A helical protein surface poses an awkward chemical problem for an antibody. When greasy side chains lie right beside charged and polar ones, the binding loops must cover the former without stranding the latter. The target here, an immunity protein from Leuconostoc (possibly just one domain of it), offered such a mixture.

Target sequence: MRSAIKWYTGGQERGKAALELLTQLRQQVDGAEYVALQEILASYFKEIKTETGSIPLILSRMNLDISRVMINNHIVLPSDAQKTLKKLTELSQIRYGY

Starting antibody Fv: VH: QVQLQESGPGLVKPSETLSLTCTVSGGSIDGYYKIWGWIRQPPGKGLEWIGSILVVLGALYNPSLKSRVTISVDTSKNQFSLKMNSMTAADTAVYYCARLDLYADEETNRTTGIYIDYWGQGTLVTVSS VL: QSALTQPPSVSGAPGQRVAISCTGSSANIGASGVVHWYQQLPRTAPKLLIYGNNNRPSGVPDRFSGSQSGTSASLVITGLQPEDEADYFCQSWDLSTASAVFGTGTKVTVL

Structure prediction before any mutation:
Amino acid sequence: MRSAIKWYTGGQERGKAALELLTQLRQQVDGAEYVALQEILASYFKEIKTETGSIPLILSRMNLDISRVMINNHIVLPSDAQKTLKKLTELSQIRYGY
Amino acid sequence: QVQLQESGPGLVKPSETLSLTCTVSGGSIDGYYKIWGWIRQPPGKGLEWIGSILVVLGALYNPSLKSRVTISVDTSKNQFSLKMNSMTAADTAVYYCARLDLYADEETNRTTGIYIDYWGQGTLVTVSS
Amino acid sequence: QSALTQPPSVSGAPGQRVAISCTGSSANIGASGVVHWYQQLPRTAPKLLIYGNNNRPSGVPDRFSGSQSGTSASLVITGLQPEDEADYFCQSWDLSTASAVFGTGTKVTVL
Repeated sequence: MRSAIKWYTGGQERGKAALELLTQLRQQVDGAEYVALQEILASYFKEIKTETGSIPLILSRMNLDISRVMINNHIVLPSDAQKTLKKLTELSQIRYGY
Repeated sequence: QVQLQESGPGLVKPSETLSLTCTVSGGSIDGYYKIWGWIRQPPGKGLEWIGSILVVLGALYNPSLKSRVTISVDTSKNQFSLKMNSMTAADTAVYYCARLDLYADEETNRTTGIYIDYWGQGTLVTVSS
Repeated sequence: QSALTQPPSVSGAPGQRVAISCTGSSANIGASGVVHWYQQLPRTAPKLLIYGNNNRPSGVPDRFSGSQSGTSASLVITGLQPEDEADYFCQSWDLSTASAVFGTGTKVTVL
């Protein structure tokens, strides 16, 4: 199911939304089969929280890393986690300057 | 030894929808192991990525084409498809289906993008009255 | 978004060295640090030649090598052979547009 793209005033608001979704996703994937995913989610949480670079670019790279980790580890998400992941990946598609 | 075969019409009228299918043999399209996508090349011109489907995250599309492109997977037939609406003469090109992969930098273990590890043979689509 | 810039053509005699440049931006080559290369022989589909800057798939001779620095990359062919006459395309990932971007292509001519 596709969500509408939300408008944000800048990278700081995108960063806050991403941290909330990352926290939610990490809670939703609790089990041994998710260890590699947990590690990459924690790494990006730290990177976004410390604002070490451009938030939109960090989010774009994160989507690829999550994909690679899930592919390499044959990860299948619970339904609620899949919805949370979808919202998280959609943040990188927002390019409004308003 | 995966093989990819494009199929679909070679001629499309302006304003109509292009529908192409890629049949995968020698391996399974299923699930989380590979990325499948489409690239096109106008005659005598360069390459343009149309989009790719990452089963875990859905499709990624070239922003300039996103409004009129849909890529889908039919795992029961081991196929994936391209649908492109509102075709014009500018869309005349050879269309390639492809298997893609993610590349990770060895030192940082961070994914740095996608690349095409296997190309189909291509099929010419002409948009003409 | 924008295509990566390559020279339209380069040429060399058999046995010589040719180099093909690929220039991008801070959003693509500069951000990813990675460039891939494809060879397209006349009237054929492209094939993967180099991935991850300098890795050769099985079957690609070691006279093909690549490098990347900053926002640019280079493909080098040493010991140029007549069968190397082809079009060569670089490709990177643009983080700002979340898309694959190709170079403009370089025709290599063997004299």

All structures and outcomes described here were computed, not measured. Antibody residues carry H: for the heavy chain or L: for the light, and target residues have no prefix. Numbering runs sequentially along each chain and follows no antibody scheme. Each design was built on the running best and compared with it.

The first design swapped Y to F at position H:33, V to I at H:56 and W to F at L:93. Together they seemed to enhance predicted affinity. In CDR-H1, H:F33 kept the contact with H74 and added I71. In CDR-H2, H:I56 held M70 but let go of S67, while nearby H:L54 settled against S67 and I71. L:F93 covered L64, as tryptophan had. Better nonpolar coverage may have outweighed the hydrogen bonds H:R110 lost to S43 and Y44, though no single swap could be credited. This became the running best.

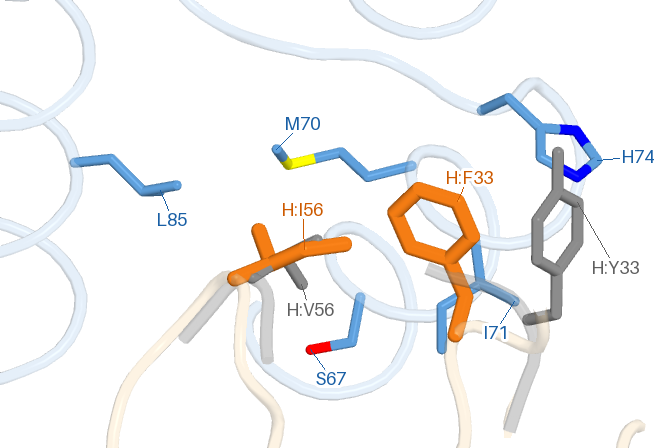
Y to F at H:33 and V to I at H:56 near M70, I71 and H74, with old side chains gray, new ones orange and target residues blue. In every panel, a dashed line is a polar contact in that particular model; the text follows the consensus of the predictions, so the two can differ.

Next came L to M at position H:57, a variant predicted to bind more tightly. Leucine had rested against S67, L85 and T89. Methionine kept these and also reached N63 and I66, probably because its longer, flexible chain could follow the groove between helices. The swap was carried forward.

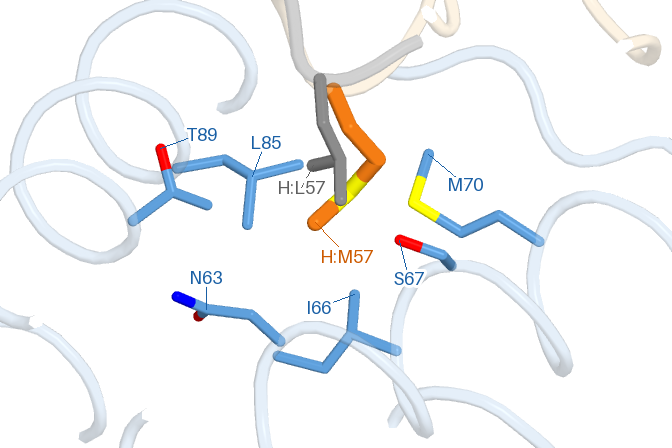
L to M at H:57 among N63, I66, S67, L85 and T89.

With I to T at position H:35, the modelled interaction was strongly disfavoured. Isoleucine had leaned on I71, which the smaller, polar threonine only grazed. H:L54 lost I71 too, and H:F33 lost I75, suggesting that this CDR-H1 residue supported a whole hydrophobic cluster.

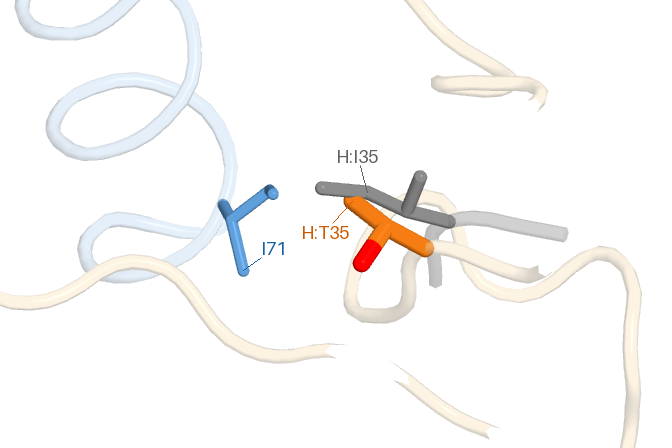
I to T at H:35 beside I71.

A design combining Y to P at position H:32 with F to W at H:33 was expected to associate about as readily as the running best. Proline gave up a marginal touch on V76, while tryptophan kept H74 and traded I75 for V76. This target loop apparently had room for a larger ring, but neither swap was kept.

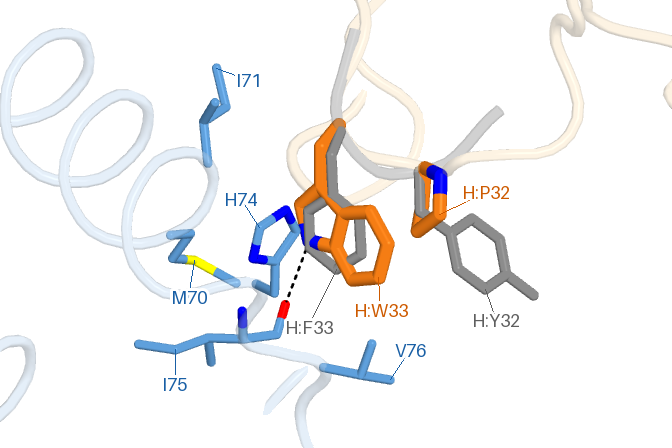
Y to P at H:32 and F to W at H:33 near H74, I75 and V76.

Swapping A to F at position H:104 and R to Y at H:110, both in CDR-H3, rendered the binder more potent in the prediction. Phenylalanine took over alanine's contact with R68, offering it a broad aromatic face. H:R110 had formed a salt bridge with E47 but also sat close to positively charged R61. Tyrosine gave up the bridge and stayed against R61 without the repulsion. Rings suit arginine, so either swap could have helped, and the pair entered the running best.

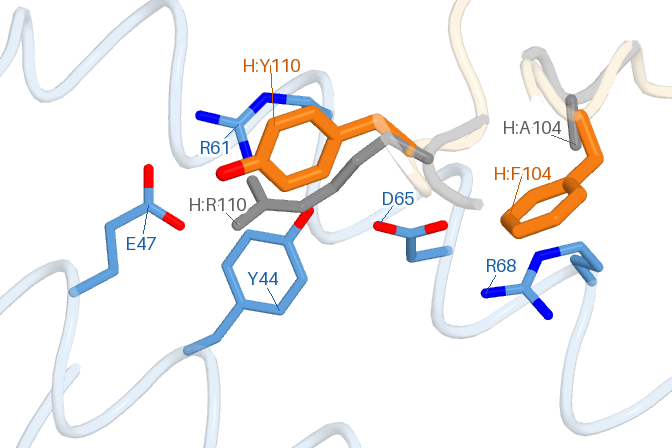
A to F at H:104 and R to Y at H:110 with E47, R61 and R68.

F to Y at position H:33, together with E to S at H:107, seemed to leave predicted affinity intact. The restored hydroxyl came with hydrogen bonds to the backbone of H74 and I75, but contact with V76 was lost. Neither residue at H:107 engaged the target steadily, and the running best stood.

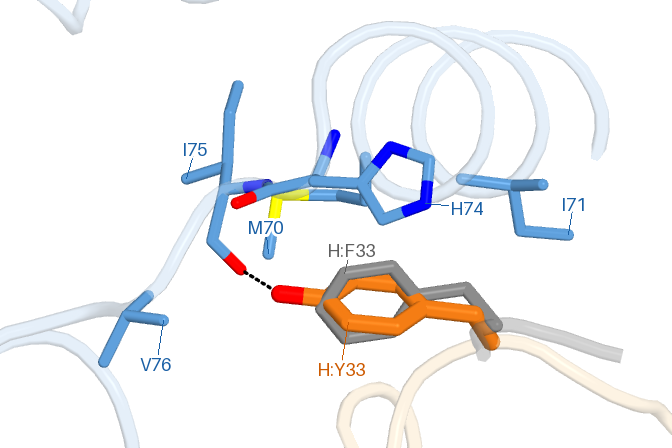
F to Y at H:33 beside H74, I75 and V76.

Pairing F to Y at position H:33 with S to A at L:99 gave a variant computed to bind about as tightly as the running best. Tyrosine made the same exchange, and H:M57 slipped off N63. L:99 had no lasting target contact before or after.

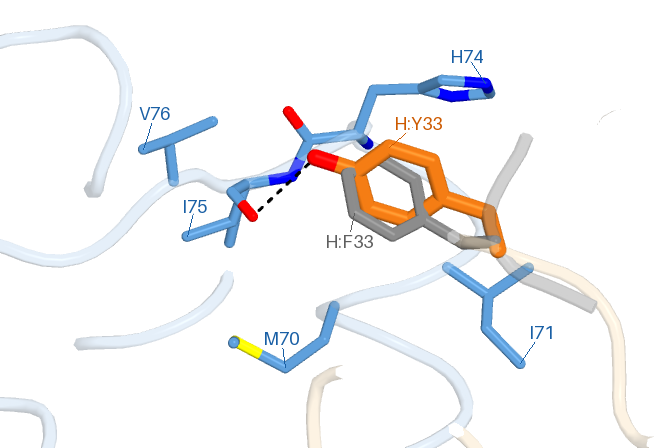
F to Y at H:33 with the target's H74, I75 and V76.

Under L to E at position H:102, predicted binding was heavily disfavoured. This CDR-H3 leucine had lain against S67 and R68, and with glutamate no reliable bound arrangement emerged. An acid beside an arginine looks attractive on paper, but burying a charge means stripping away its water, a cost that may have gone unpaid here.

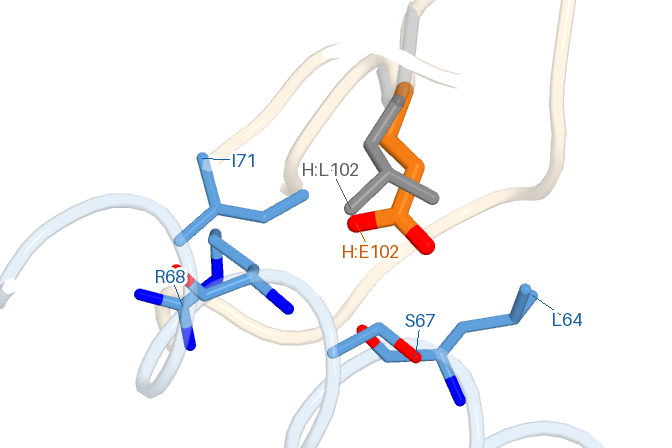
L to E at H:102, laid onto the earlier design's pose, near L64, S67, R68 and I71.

The design with A to Y at position H:59 and L to Q at H:102 was modelled to associate far less readily. Glutamine hydrogen-bonded to S67 and the backbone of L64 and R68, while H:Y59, previously out of contact, merely brushed Q93. Blame could not be divided, but the result fit a need for a nonpolar residue at H:102.

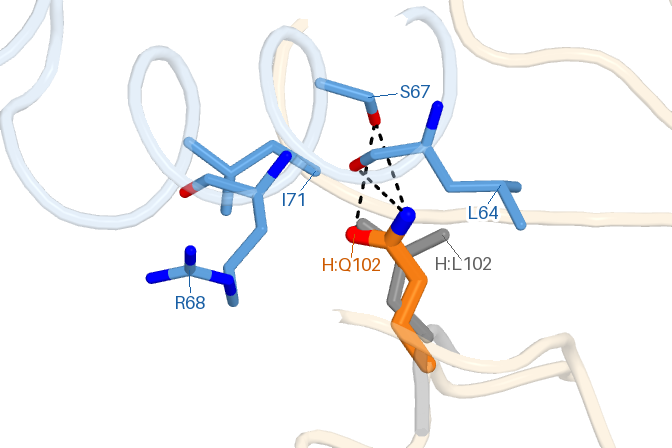
L to Q at H:102 among L64, S67, R68 and I71.

Three swaps, T to S at position H:112, I to S at H:114 and F to A at L:93, made the binder much less potent by prediction. L:F93 had covered L64, with the two heavy-chain residues at its fringe, and the variant had no dependable pose. Shrinking all three probably dismantled the pocket around that leucine.

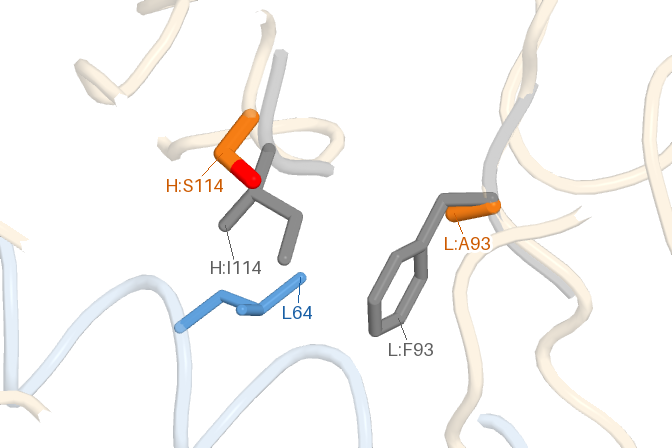
F to A at L:93 and I to S at H:114 around L64, laid onto the earlier design's pose.

On its own, F to Y at position H:33 appeared to leave computed affinity unchanged. Tyrosine again bonded to the backbone of H74 and I75, and H:D30 gained a hydrogen bond to H74, but the ring lost its snug contact with I75 and V76. Polar gains and nonpolar losses plausibly cancelled.

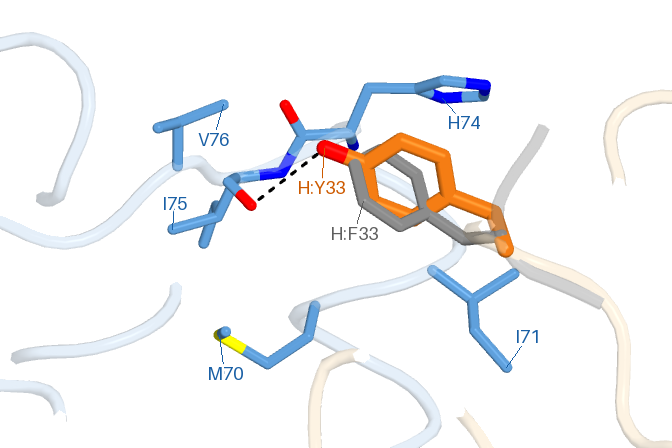
F to Y at H:33 next to H74, I75 and V76.

A variant carrying D to N at position H:30, F to Y at H:33 and A to S at L:98 was predicted to bind about as tightly as the running best. H:30 stayed clear of the target, tyrosine behaved as before, and L:S98 turned a faint touch on S60 into a hydrogen bond. None was retained.

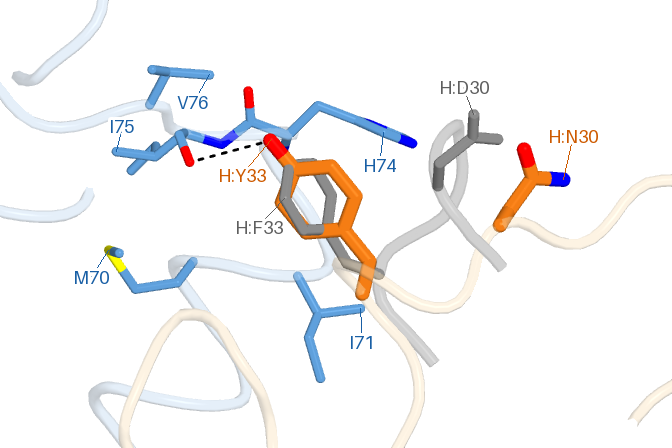
D to N at H:30 and F to Y at H:33 near H74, I75 and V76.

With F to G at position H:104, the modelled interaction was disfavoured. Glycine scarcely reached R68, where the ring had rested. This supported a role for the phenylalanine, although glycine may also have loosened the loop.

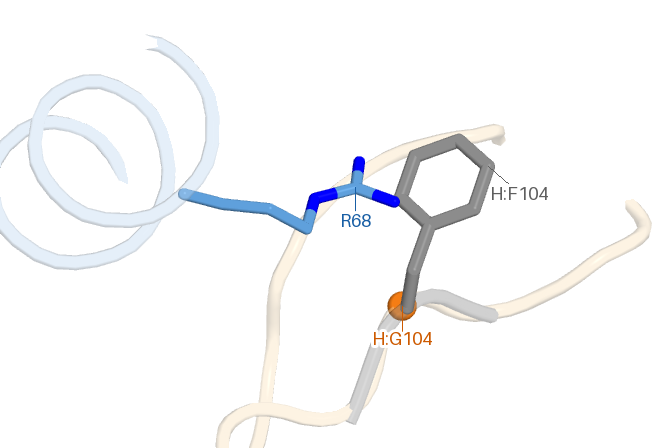
F to G at H:104 beside R68.

Changing I to W at position H:56 and A to E at H:59 gave a design expected to associate much less readily. Tryptophan still met M70, glutamate only skimmed Q93 where alanine had made no steady contact, and H:F33 lost V76. The contacts did not explain so large a drop, though crowding was possible.

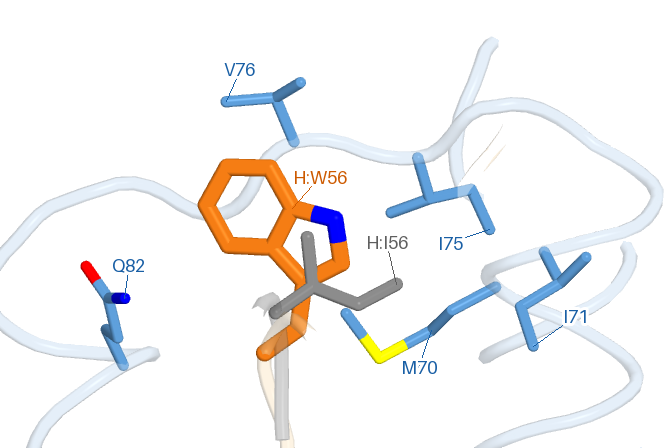
I to W at H:56 near M70, I71, I75, V76 and Q82.

F to Y at position H:33, L to I at H:60 and T to D at L:97 left the binder's predicted potency about the same. Tyrosine made its usual backbone bonds and lay against I71 and H74. The other two positions had been out of contact; now H:I60 met Q93 and L:D97 hovered near S60, S92, Q93 and R95, to no net benefit.

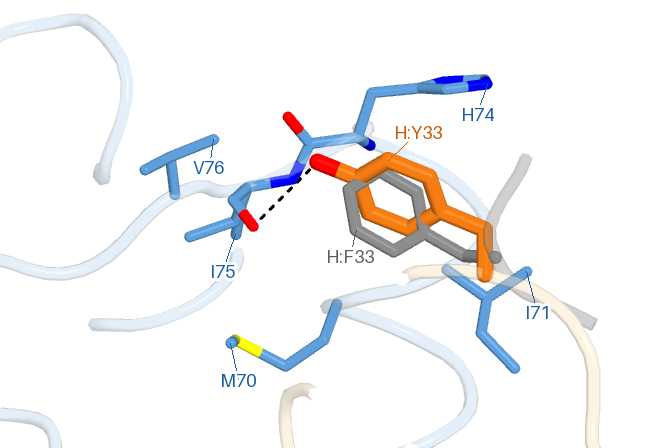
F to Y at H:33 with I71, H74, I75 and V76.

Y to K at position H:32 seemed to preserve modelled affinity. Tyrosine had no stable contact in the running best and lysine only grazed V76, so little was apparently at stake.

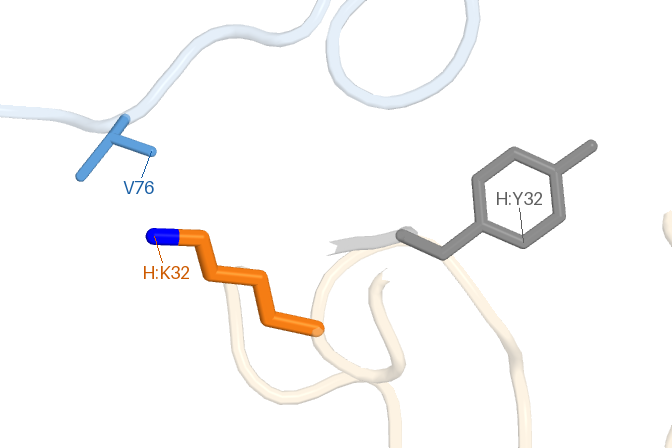
Y to K at H:32 near V76, with the old binder laid onto the new pose.

Alone, A to S at position L:98 gave a variant computed to bind about as tightly as the running best. This CDR-L3 alanine had hardly reached S60, whereas serine hydrogen-bonded to S60 and S92. Such bonds may simply have replaced bonds to water, and the swap was not kept.

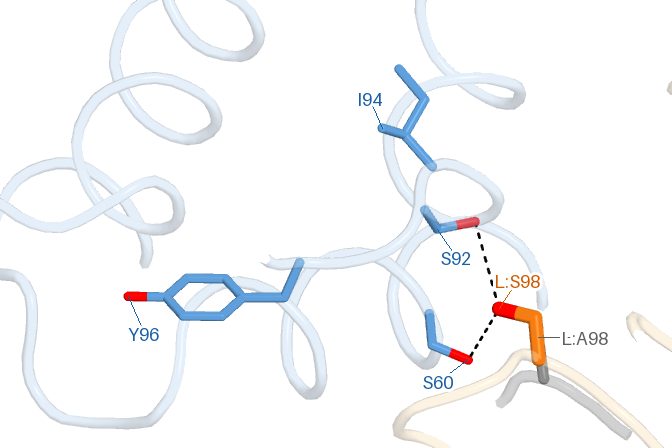
A to S at L:98 beside S60 and S92.

Under F to T at position H:33 and L to Q at H:102, predicted binding was sharply disfavoured. Threonine touched I71 but abandoned H74, I75 and V76. Glutamine bonded to S67 and the L64 backbone but lost leucine's close fit against S67 and R68. Either swap could have been responsible, and new light-chain contacts with S92 and Q93 did not rescue the design.

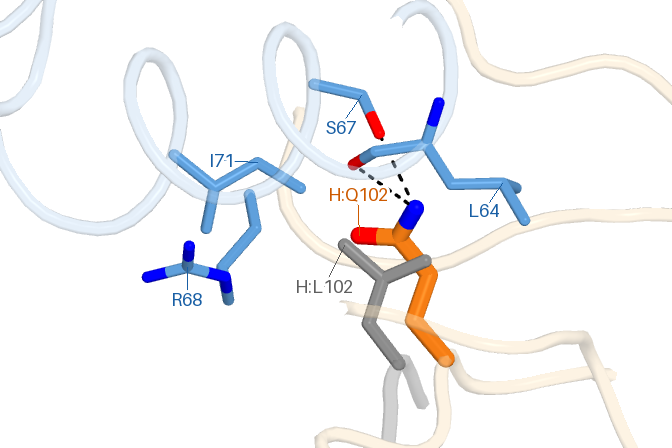
L to Q at H:102 with L64, S67, R68 and I71.

The overall best was therefore the fifth design, carrying H:F33, H:I56, H:M57, H:F104, H:Y110 and L:F93. It was predicted to bind far better than the start, with a confidently modelled interface.

Final sequence: VH: QVQLQESGPGLVKPSETLSLTCTVSGGSIDGYFKIWGWIRQPPGKGLEWIGSILVIMGALYNPSLKSRVTISVDTSKNQFSLKMNSMTAADTAVYYCARLDLYFDEETNYTTGIYIDYWGQGTLVTVSS VL: QSALTQPPSVSGAPGQRVAISCTGSSANIGASGVVHWYQQLPRTAPKLLIYGNNNRPSGVPDRFSGSQSGTSASLVITGLQPEDEADYFCQSFDLSTASAVFGTGTKVTVL

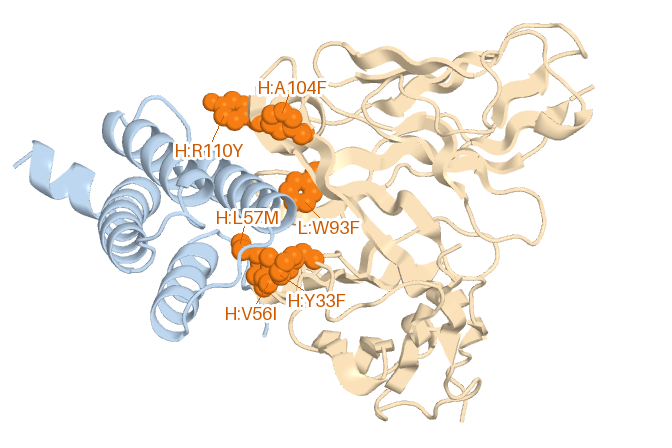
The final complex, with the target pale blue, the binder pale orange and side chains that differ from the start as orange spheres.

For this target, the predictions favoured nonpolar cover along the helix from N63 to I71: methionine at H:57 reaching I66 and L85, aliphatic residues at H:35 and H:54 against I71, isoleucine at H:56 on M70, leucine at H:102 against S67 and R68, and a ring at L:93 over L64. They also favoured aromatics at H:104 and H:110 beside R68 and R61, and one at H:33 for the H74 loop, where F, Y and W all served. H:T111, hydrogen-bonded to D65 and R68, and L:L95, against S60 and R61, persisted as anchors but were never varied. The things to avoid were polar residues at H:35 or H:102, glycine at H:104, shrinking the pocket around L64 and, less certainly, extra bulk at H:56 or H:59. Added hydrogen bonds at the rim brought no predicted gain.